# Fitting a minibinder to a bacterial DUF5615 protein

The surface we are covering is a helix, a neighboring strand and the final turns of a bacterial DUF5615 domain-containing protein. Our binder, 94 residues long, lays its first strand and second helix against it. The structures and outcomes here, including any effect on binding, are inferred by computation rather than observed.

Target: MKIKLMLDEDVQIELASALKAEGIDAISAQEFGRKGLPDEEQLNFANNNGRVIFTYNVGDFVKLHGTFITQGRDHQGIVVSKQLPISQALKGLLRLVNTLSADEMANRLEFLSNWLE

Starting binder: QRRAARRFFVSFDSRTGELRLGAAVIRVRNKGGRVSKAEFARQARRLIRRLRREAARERSARIRQRLENAATYLEIRLESLDDLPDGAPLYRIR

A model of the two together, with the target as the first chain:
């Protein structure tokens, strides 16, 4: 089953449009009025919609990943990155989505920098 | 090799208890029980040192990046350890 993406509020909405143009099912948290909500609520929303979340907030989402492990909670996957130009983020996300299935991303945290080479 | 072992990534699978960190697959074994925050920190610090040493020796930029990312993951986990509730399960790192 192919990965479906959700872009966190700190990711430019234009990246969602670029992903859609490449045939990837991607939405942006900005599209659903989710500004200012806690990171856990963003992750829960992505999980409830069967989506892997992509975020520039490495620290907070690594902490969340640890919290979910501690609590025995499942999630659909987390991709973290430092801030990147849209073209580079697109390249890495396309490579990731074309390599991993949704099942393989479940409960997984990936650094997008591992997918830029 | 494990099903996902040919990729360098950071993941935890709560159903199997496996924590995968780059080229090294680290199994967190919940059948041995939980560990204290202090024991988790000791294990994480030892692993961070190992990952940083291996990264420093690694000629491949790609593999080096993955080792550094795994170390960064553990450093963040250590920094946030006191934010976890008392009694929260922490699992042994091999």
């Amino acid at each position: 089953m192919k990965i479906k993406l959700m872009l966190d509020e700190d990711v430019q909405i234009e990246l969602a449009s670029a992903l859609k143009a490449e045939g990837i099912d991607a939405i942006s948290a900005q599209e659903f009025g989710r500004k200012g909500l806690p990171d856990e609520e963003q992750l829960n929303f992505a999980n409830n919609n069967g989506r892997v979340i992509f975020t520039y907030n490495v620290g907070d989402f690594v902490k969340l990943h640890g919290t979910f492990i501690t609590q025995g909670r499942d999630h659909q996957g987390i991709v973290v990155s430092k801030q990147l130009p849209i073209s580079q983020a697109l390249k890495g996300l396309l490579r990731l989505v074309n390599t991993l299935s949704a099942d393989e991303m479940a409960n997984r945290l990936e650094f997008l920098s591992n997918w830029l080479e | 090799q494990r099903r996902a072992a040919r990729r360098f990534f950071v993941s935890f699978d709560s159903r199997t208890g496996e924590l995968r960190l780059g080229a090294a697959v680290i199994r967190v074994r919940n059948k041995g029980g939980r560990v204290s925050k202090a024991e988790f920190a000791r294990q994480a610090r030892r692993l961070i040192r190992r990952l940083r040493r291996e990264a420093a020796r690694e000629r491949s930029a790609r593999i080096r990046q993955r080792l550094e990312n795994a170390a960064t993951y553990l450093e963040i986990r250590l920094e946030s350890l006191d934010d976890l509730p008392d009694g929260a399960p922490l699992y042994r790192i091999r």

Each step swaps binder residues and compares the result with the reference, the best design so far. Swaps arrive in groups, so they share any credit or blame.

## Serine 14 to glutamate, arginine 15 to leucine, arginine 77 to lysine

This first variant ranks far worse. With no reliable pose, we can only inspect what it replaces. Loop residues Ser14 and Arg15 hardly engage the target, but Arg77, on the second helix, rests against target Val62 and Gly66. Lysine keeps the charge, though perhaps not the fit.

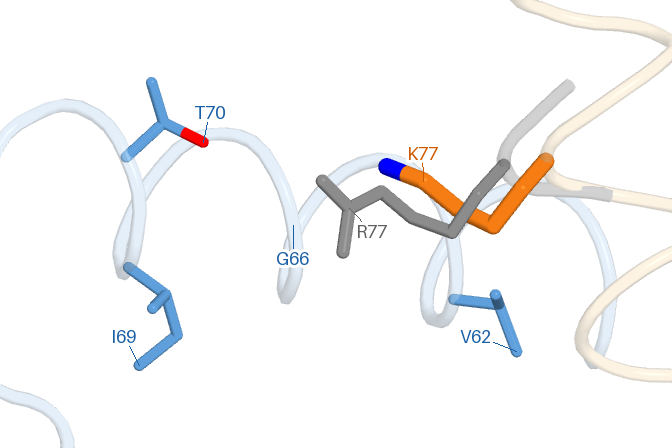
Arginine 77 to lysine near target Val62 and Gly66, with the old side chain gray, the new orange and target residues blue. In every panel, a dashed line is a polar contact in that particular model; a bond that most other predictions lack is treated as absent in the text.

## Glutamine 65 to glutamate, asparagine 69 to serine

The pair ranks far worse, and placement is again uncertain. In the reference's second helix, Gln65 touches target Ser113, while Asn69 lies against target Phe111 and hydrogen-bonds to Ser113 and Asn114. Serine may be too short to bridge them.

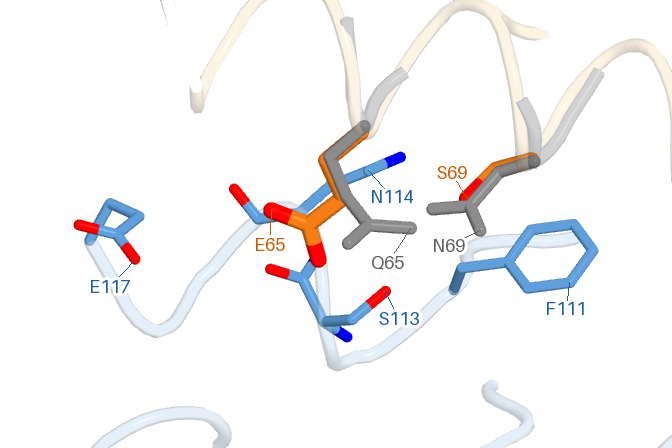
Glutamine 65 to glutamate and asparagine 69 to serine, overlaid on the earlier pose near target Phe111, Ser113 and Asn114.

## Arginine 77 to leucine, proline 89 to valine, arginine 92 to leucine

Together these rank far worse and yield no trustworthy complex. Loop residue Arg92 has no steady partner, whereas nearby Pro89 makes a backbone hydrogen bond to target Thr70. Leucine at 77 lacks arginine's reach, which may matter.

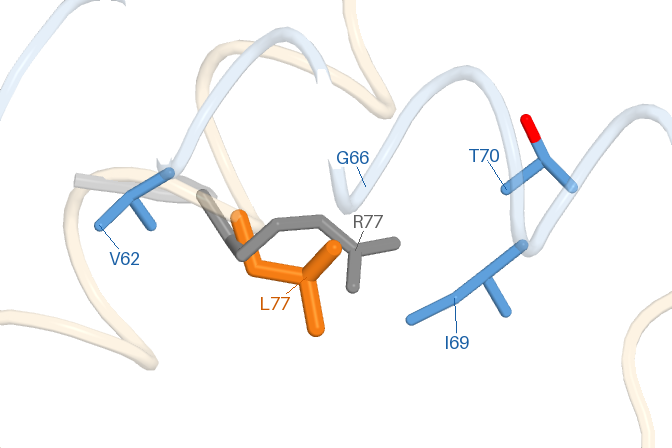
Arginine 77 to leucine beside target Val62 and Gly66.

## Phenylalanine 9 to histidine, phenylalanine 12 to tryptophan, tyrosine 73 to phenylalanine

This design ranks worse. In a loop, His9 adds a hydrogen bond to target Arg108. On the strand, Trp12 still meets target Ile69 but loses the backbone bond to Asn107. On the second helix, Phe73 lacks the hydroxyl that bonds to target His65 and no longer touches Leu109, while Arg77 slips off target Val62. The losses seem to outweigh the gain.

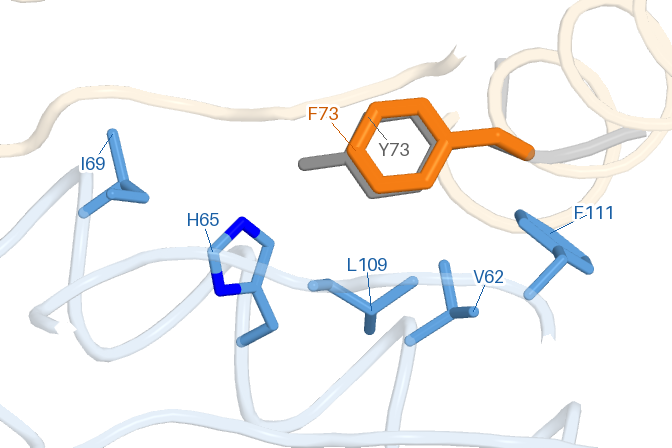
Tyrosine 73 to phenylalanine among target Val62, His65, Leu109 and Phe111.

## Serine 11 to methionine, glutamine 65 to tyrosine

We get a design that ranks worse. Met11, on the strand, leans on target Arg108 as serine does. Tyr65 only brushes target Ser113 and Asn114, suggesting that a rigid ring suits this polar edge poorly.

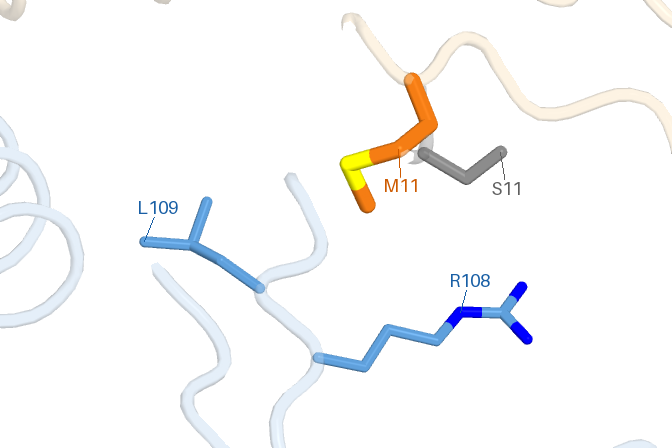
Serine 11 to methionine near target Arg108 and Leu109, with the old binder overlaid on the new pose.

## Tyrosine 73 to isoleucine, isoleucine 76 to glutamine, alanine 88 to serine

The trio ranks far worse, with no dependable pose. In the reference, Tyr73 spans target Val62, His65, Leu109 and Phe111, and Ile76, a turn later, covers target Gly59, Val62 and Lys63. Losing the ring and adding polarity probably spoils this hydrophobic center. Loop residue Ala88 merely grazes target Thr70.

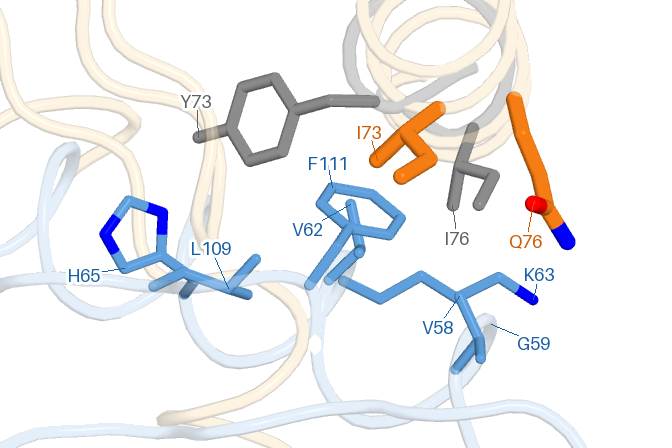
Tyrosine 73 to isoleucine and isoleucine 76 to glutamine, overlaid on the earlier pose near target Val62 and Phe111.

## Phenylalanine 12 to tryptophan, asparagine 69 to histidine, arginine 77 to alanine

Here the design ranks far worse and cannot be placed confidently. Histidine may not reproduce Asn69's bonding geometry, and alanine removes most of the side chain lying on the target helix. Trp12 allows a pose in the earlier combination, so it seems the lesser suspect.

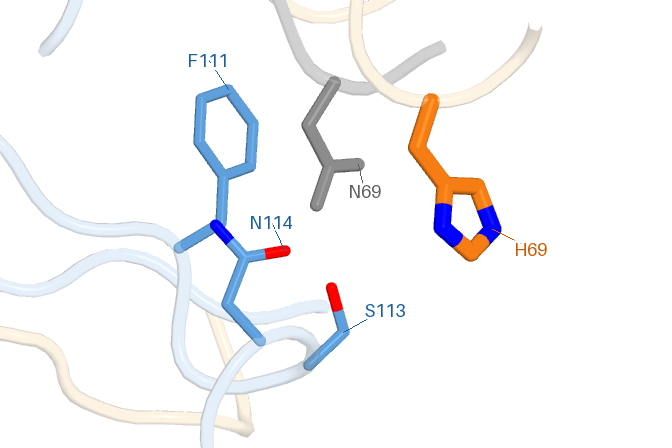
Asparagine 69 to histidine, overlaid on the earlier pose near target Phe111, Ser113 and Asn114.

## Isoleucine 76 to glutamate, arginine 77 to glutamate

These swaps rank far worse, leaving the pose unresolved. Both original side chains cover target Val62. Burying carboxylates there would probably be costly, even with target Lys63 nearby.

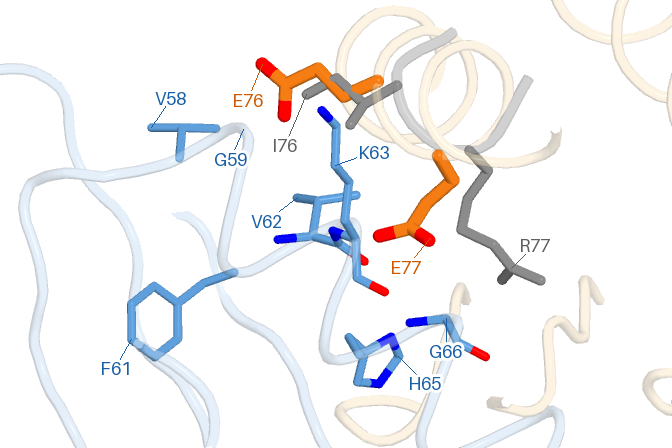
Isoleucine 76 to glutamate and arginine 77 to glutamate, overlaid on the earlier pose near target Val62 and Lys63.

## Alanine 4 to tryptophan, isoleucine 76 to glutamine, alanine 88 to threonine

This combination ranks far worse, without a convincing complex. Both alanines sit in loops and have little or no target contact, so suspicion falls on the polar amide replacing Ile76.

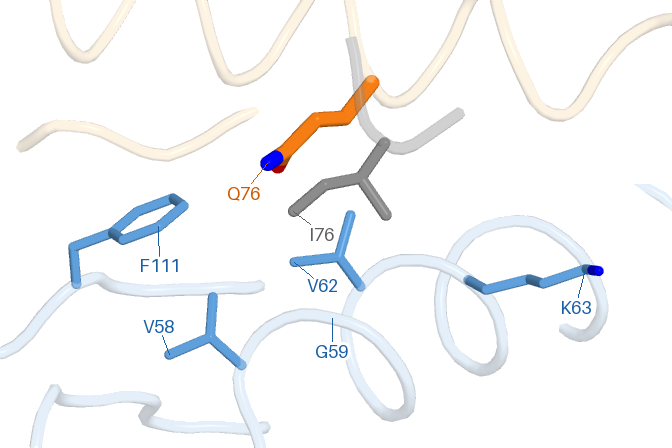
Isoleucine 76 to glutamine near target Gly59, Val62 and Lys63.

## Tyrosine 73 to phenylalanine, arginine 77 to tyrosine

The result ranks far worse and has no reliable placement. Position 73 again gives up its hydroxyl, and a ring at 77 may fit badly over target Gly66.

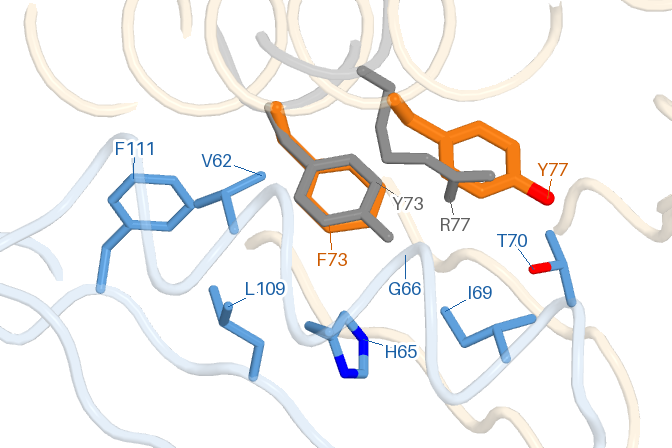
Tyrosine 73 to phenylalanine and arginine 77 to tyrosine near target Val62, His65 and Gly66.

## Alanine 23 to aspartate, proline 89 to arginine

This pair ranks better and becomes the reference. The contacts don't explain why: Asp23, in a loop, has no steady target partner, and Arg89 only skims target Thr70, losing the backbone hydrogen bond.

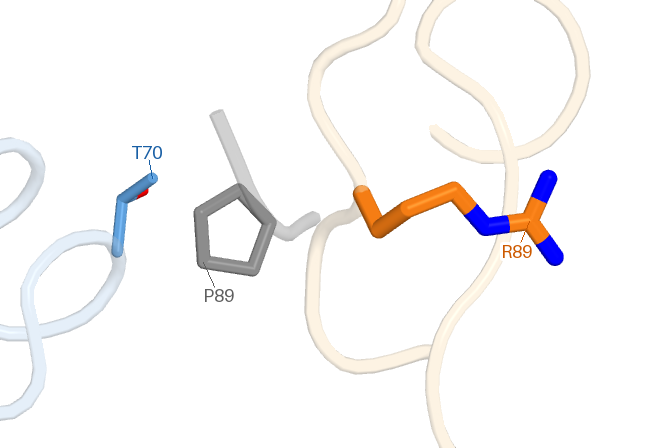
Proline 89 to arginine beside target Thr70.

## Tyrosine 73 to glutamine, arginine 77 to aspartate

Against the new reference, this ranks far worse, and the pose becomes uncertain. Glutamine can hydrogen-bond but lacks tyrosine's broad face, and aspartate is short and charged. Both probably cover target Val62 poorly.

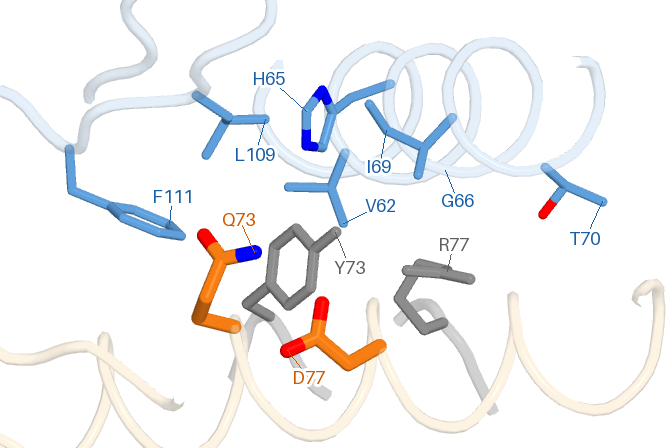
Tyrosine 73 to glutamine and arginine 77 to aspartate near target Val62, His65 and Phe111.

## Valine 10 to isoleucine, threonine 72 to isoleucine, leucine 84 to tyrosine

The design ranks better, and we carry all three swaps forward. Ile10 on the strand and Ile72 on the second helix both reach target Phe111, plausibly extending the hydrophobic center. Ile10 also restores a backbone bond to target Leu109, which Val10 has by now nearly left. In a loop, where leucine scarcely touches target Thr70, Tyr84 presses against it and hydrogen-bonds to it and to Gly66's backbone.

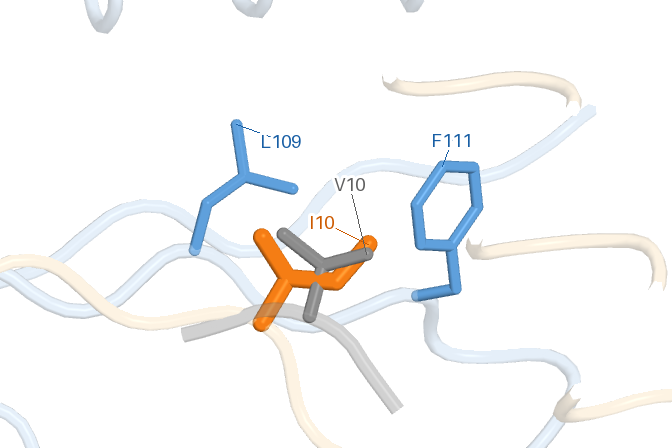
Valine 10 to isoleucine near target Leu109 and Phe111.

## Arginine 29 to proline, glutamine 65 to arginine, alanine 88 to glutamine

These rank better and give us a new reference. Arg65 settles against target Ser113, which glutamine by now only brushes, and Gln88 reaches target Thr70. Longer, flexible side chains may suit these edges. Pro29, in a loop, makes no steady contact.

Elsewhere, binder Tyr84 trades its contacts for a hydrogen bond to target Thr67. Binder Arg62 bonds to the backbone of target Glu117, though it also nears the target's like-charged Arg95.

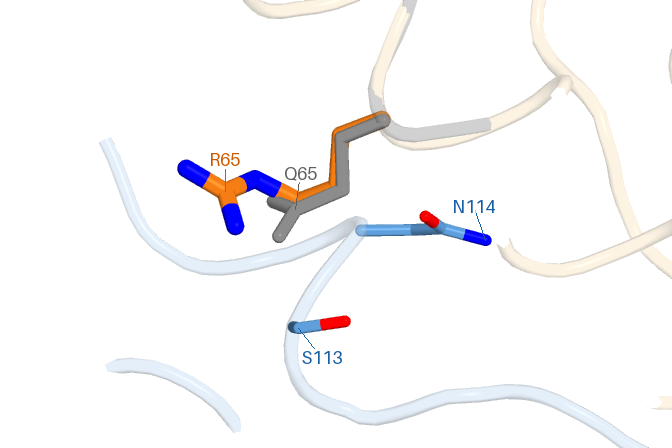
Glutamine 65 to arginine near target Ser113 and Asn114.

## Phenylalanine 9 to lysine, arginine 66 to isoleucine, glutamine 88 to lysine

This set ranks worse. Lys9 puts a positive charge beside target Arg108, probably causing repulsion. Ile66, on the second helix, still touches target Asn114, but its side chain cannot bond to that backbone. Lys88 leaves target Thr70, and the bonds to target Glu117 and Thr67 disappear too.

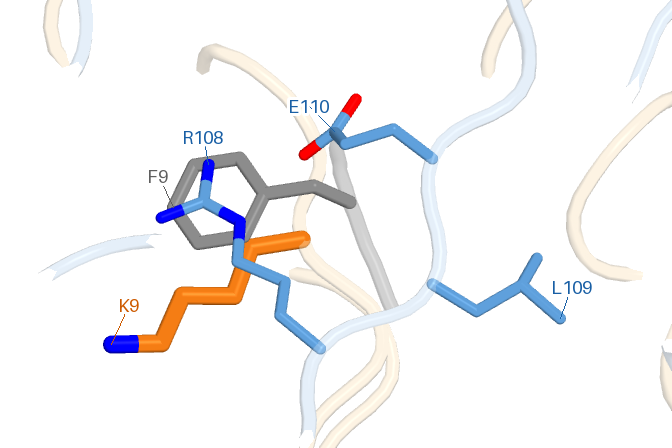
Lysine replacing phenylalanine 9 near target Arg108 and Glu110.

## Arginine 7 to tyrosine, phenylalanine 9 to histidine, aspartate 83 to arginine

The variant ranks worse. Tyr7, in a loop, loses arginine's contact with target Trp115, and His9 hardly reaches target Arg108. Arg83, ending the second helix, now meets target Lys63, and binder Tyr84 and Arg94 gain contacts. However, binder Arg62 loses its bond, and Tyr73 loses both its bond to target His65 and its contact with Leu109, which may cost more.

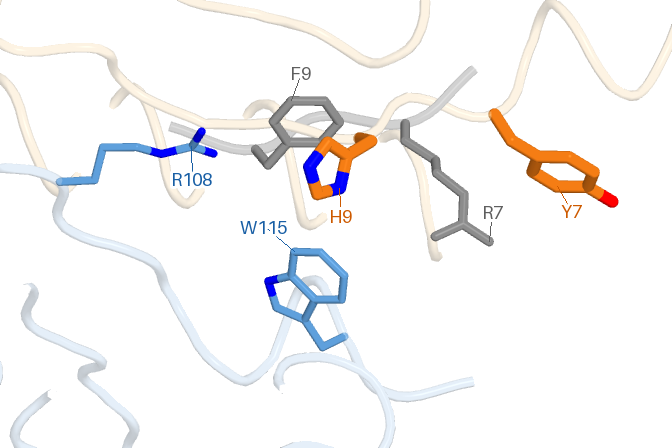
Arginine 7 to tyrosine and phenylalanine 9 to histidine near target Trp115 and Arg108, with the old binder overlaid on the new pose.

## Arginine 7 to isoleucine, phenylalanine 12 to leucine, arginine 62 to proline

This one ranks about level, so the reference stays. Ile7 leaves target Trp115. Leu12 keeps target Ile69 and adds His65, but loses the backbone bond to Asn107. Pro62, in the second helix, sheds both the bond to target Glu117 and the charge near Arg95. With small gains at binder Ser14 and Tyr84, the effects may cancel.

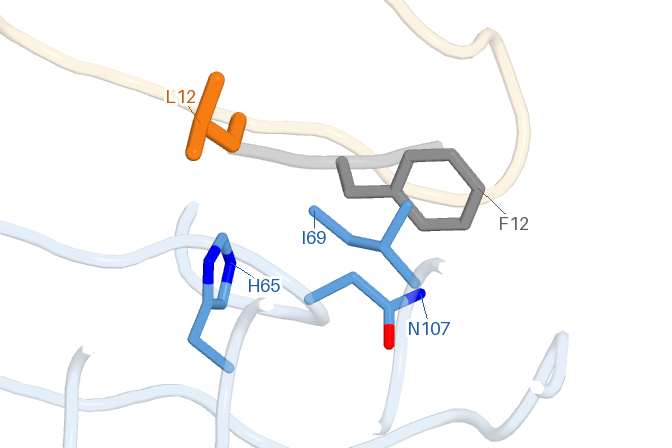
Phenylalanine 12 to leucine near target His65, Ile69 and Asn107.

## What this target wants

The best design overall carries Ile10, Asp23, Pro29, Arg65, Ile72, Tyr84, Gln88 and Arg89. It ranks far better than the start, with a confidently predicted interface.

Final binder: QRRAARRFFISFDSRTGELRLGDAVIRVPNKGGRVSKAEFARQARRLIRRLRREAARERSARIRRRLENAAIYLEIRLESLDDYPDGQRLYRIR

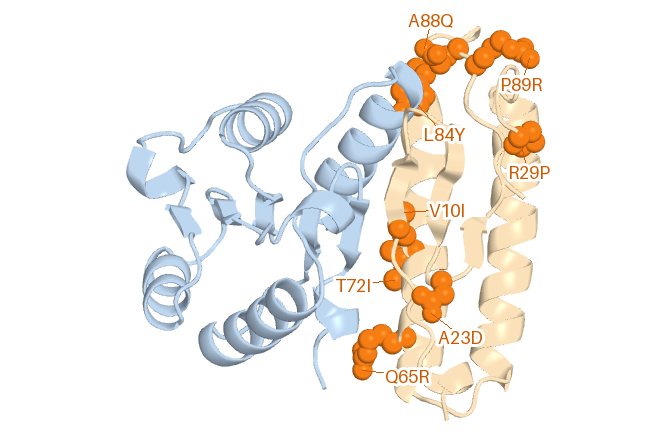
The final complex, with the target pale blue, the binder pale orange and changed side chains as orange spheres.

The predictions favor a hydrophobic center over target Val62 and Phe111: binder Tyr73, with both ring and hydroxyl, flanked by Ile76, Ile72 and the long Arg77. Beside it, they favor a strand paired with the target's backbone, with Ile10 and a hydrophobic residue at 12 against target Ile69.

At the edges, they favor binder Asn69 and Arg66 hydrogen-bonding around target Ser113 and Asn114, with a flexible polar side chain at 65. Binder Phe9 suits target Arg108, and Tyr84 and Gln88 suit the target helix's threonines.

They disfavor polar replacements at binder position 76, acids over target Val62 and a positive charge beside target Arg108. Every variant changing binder position 9, 69, 73, 76 or 77 ranks worse, though none of those swaps is tested alone.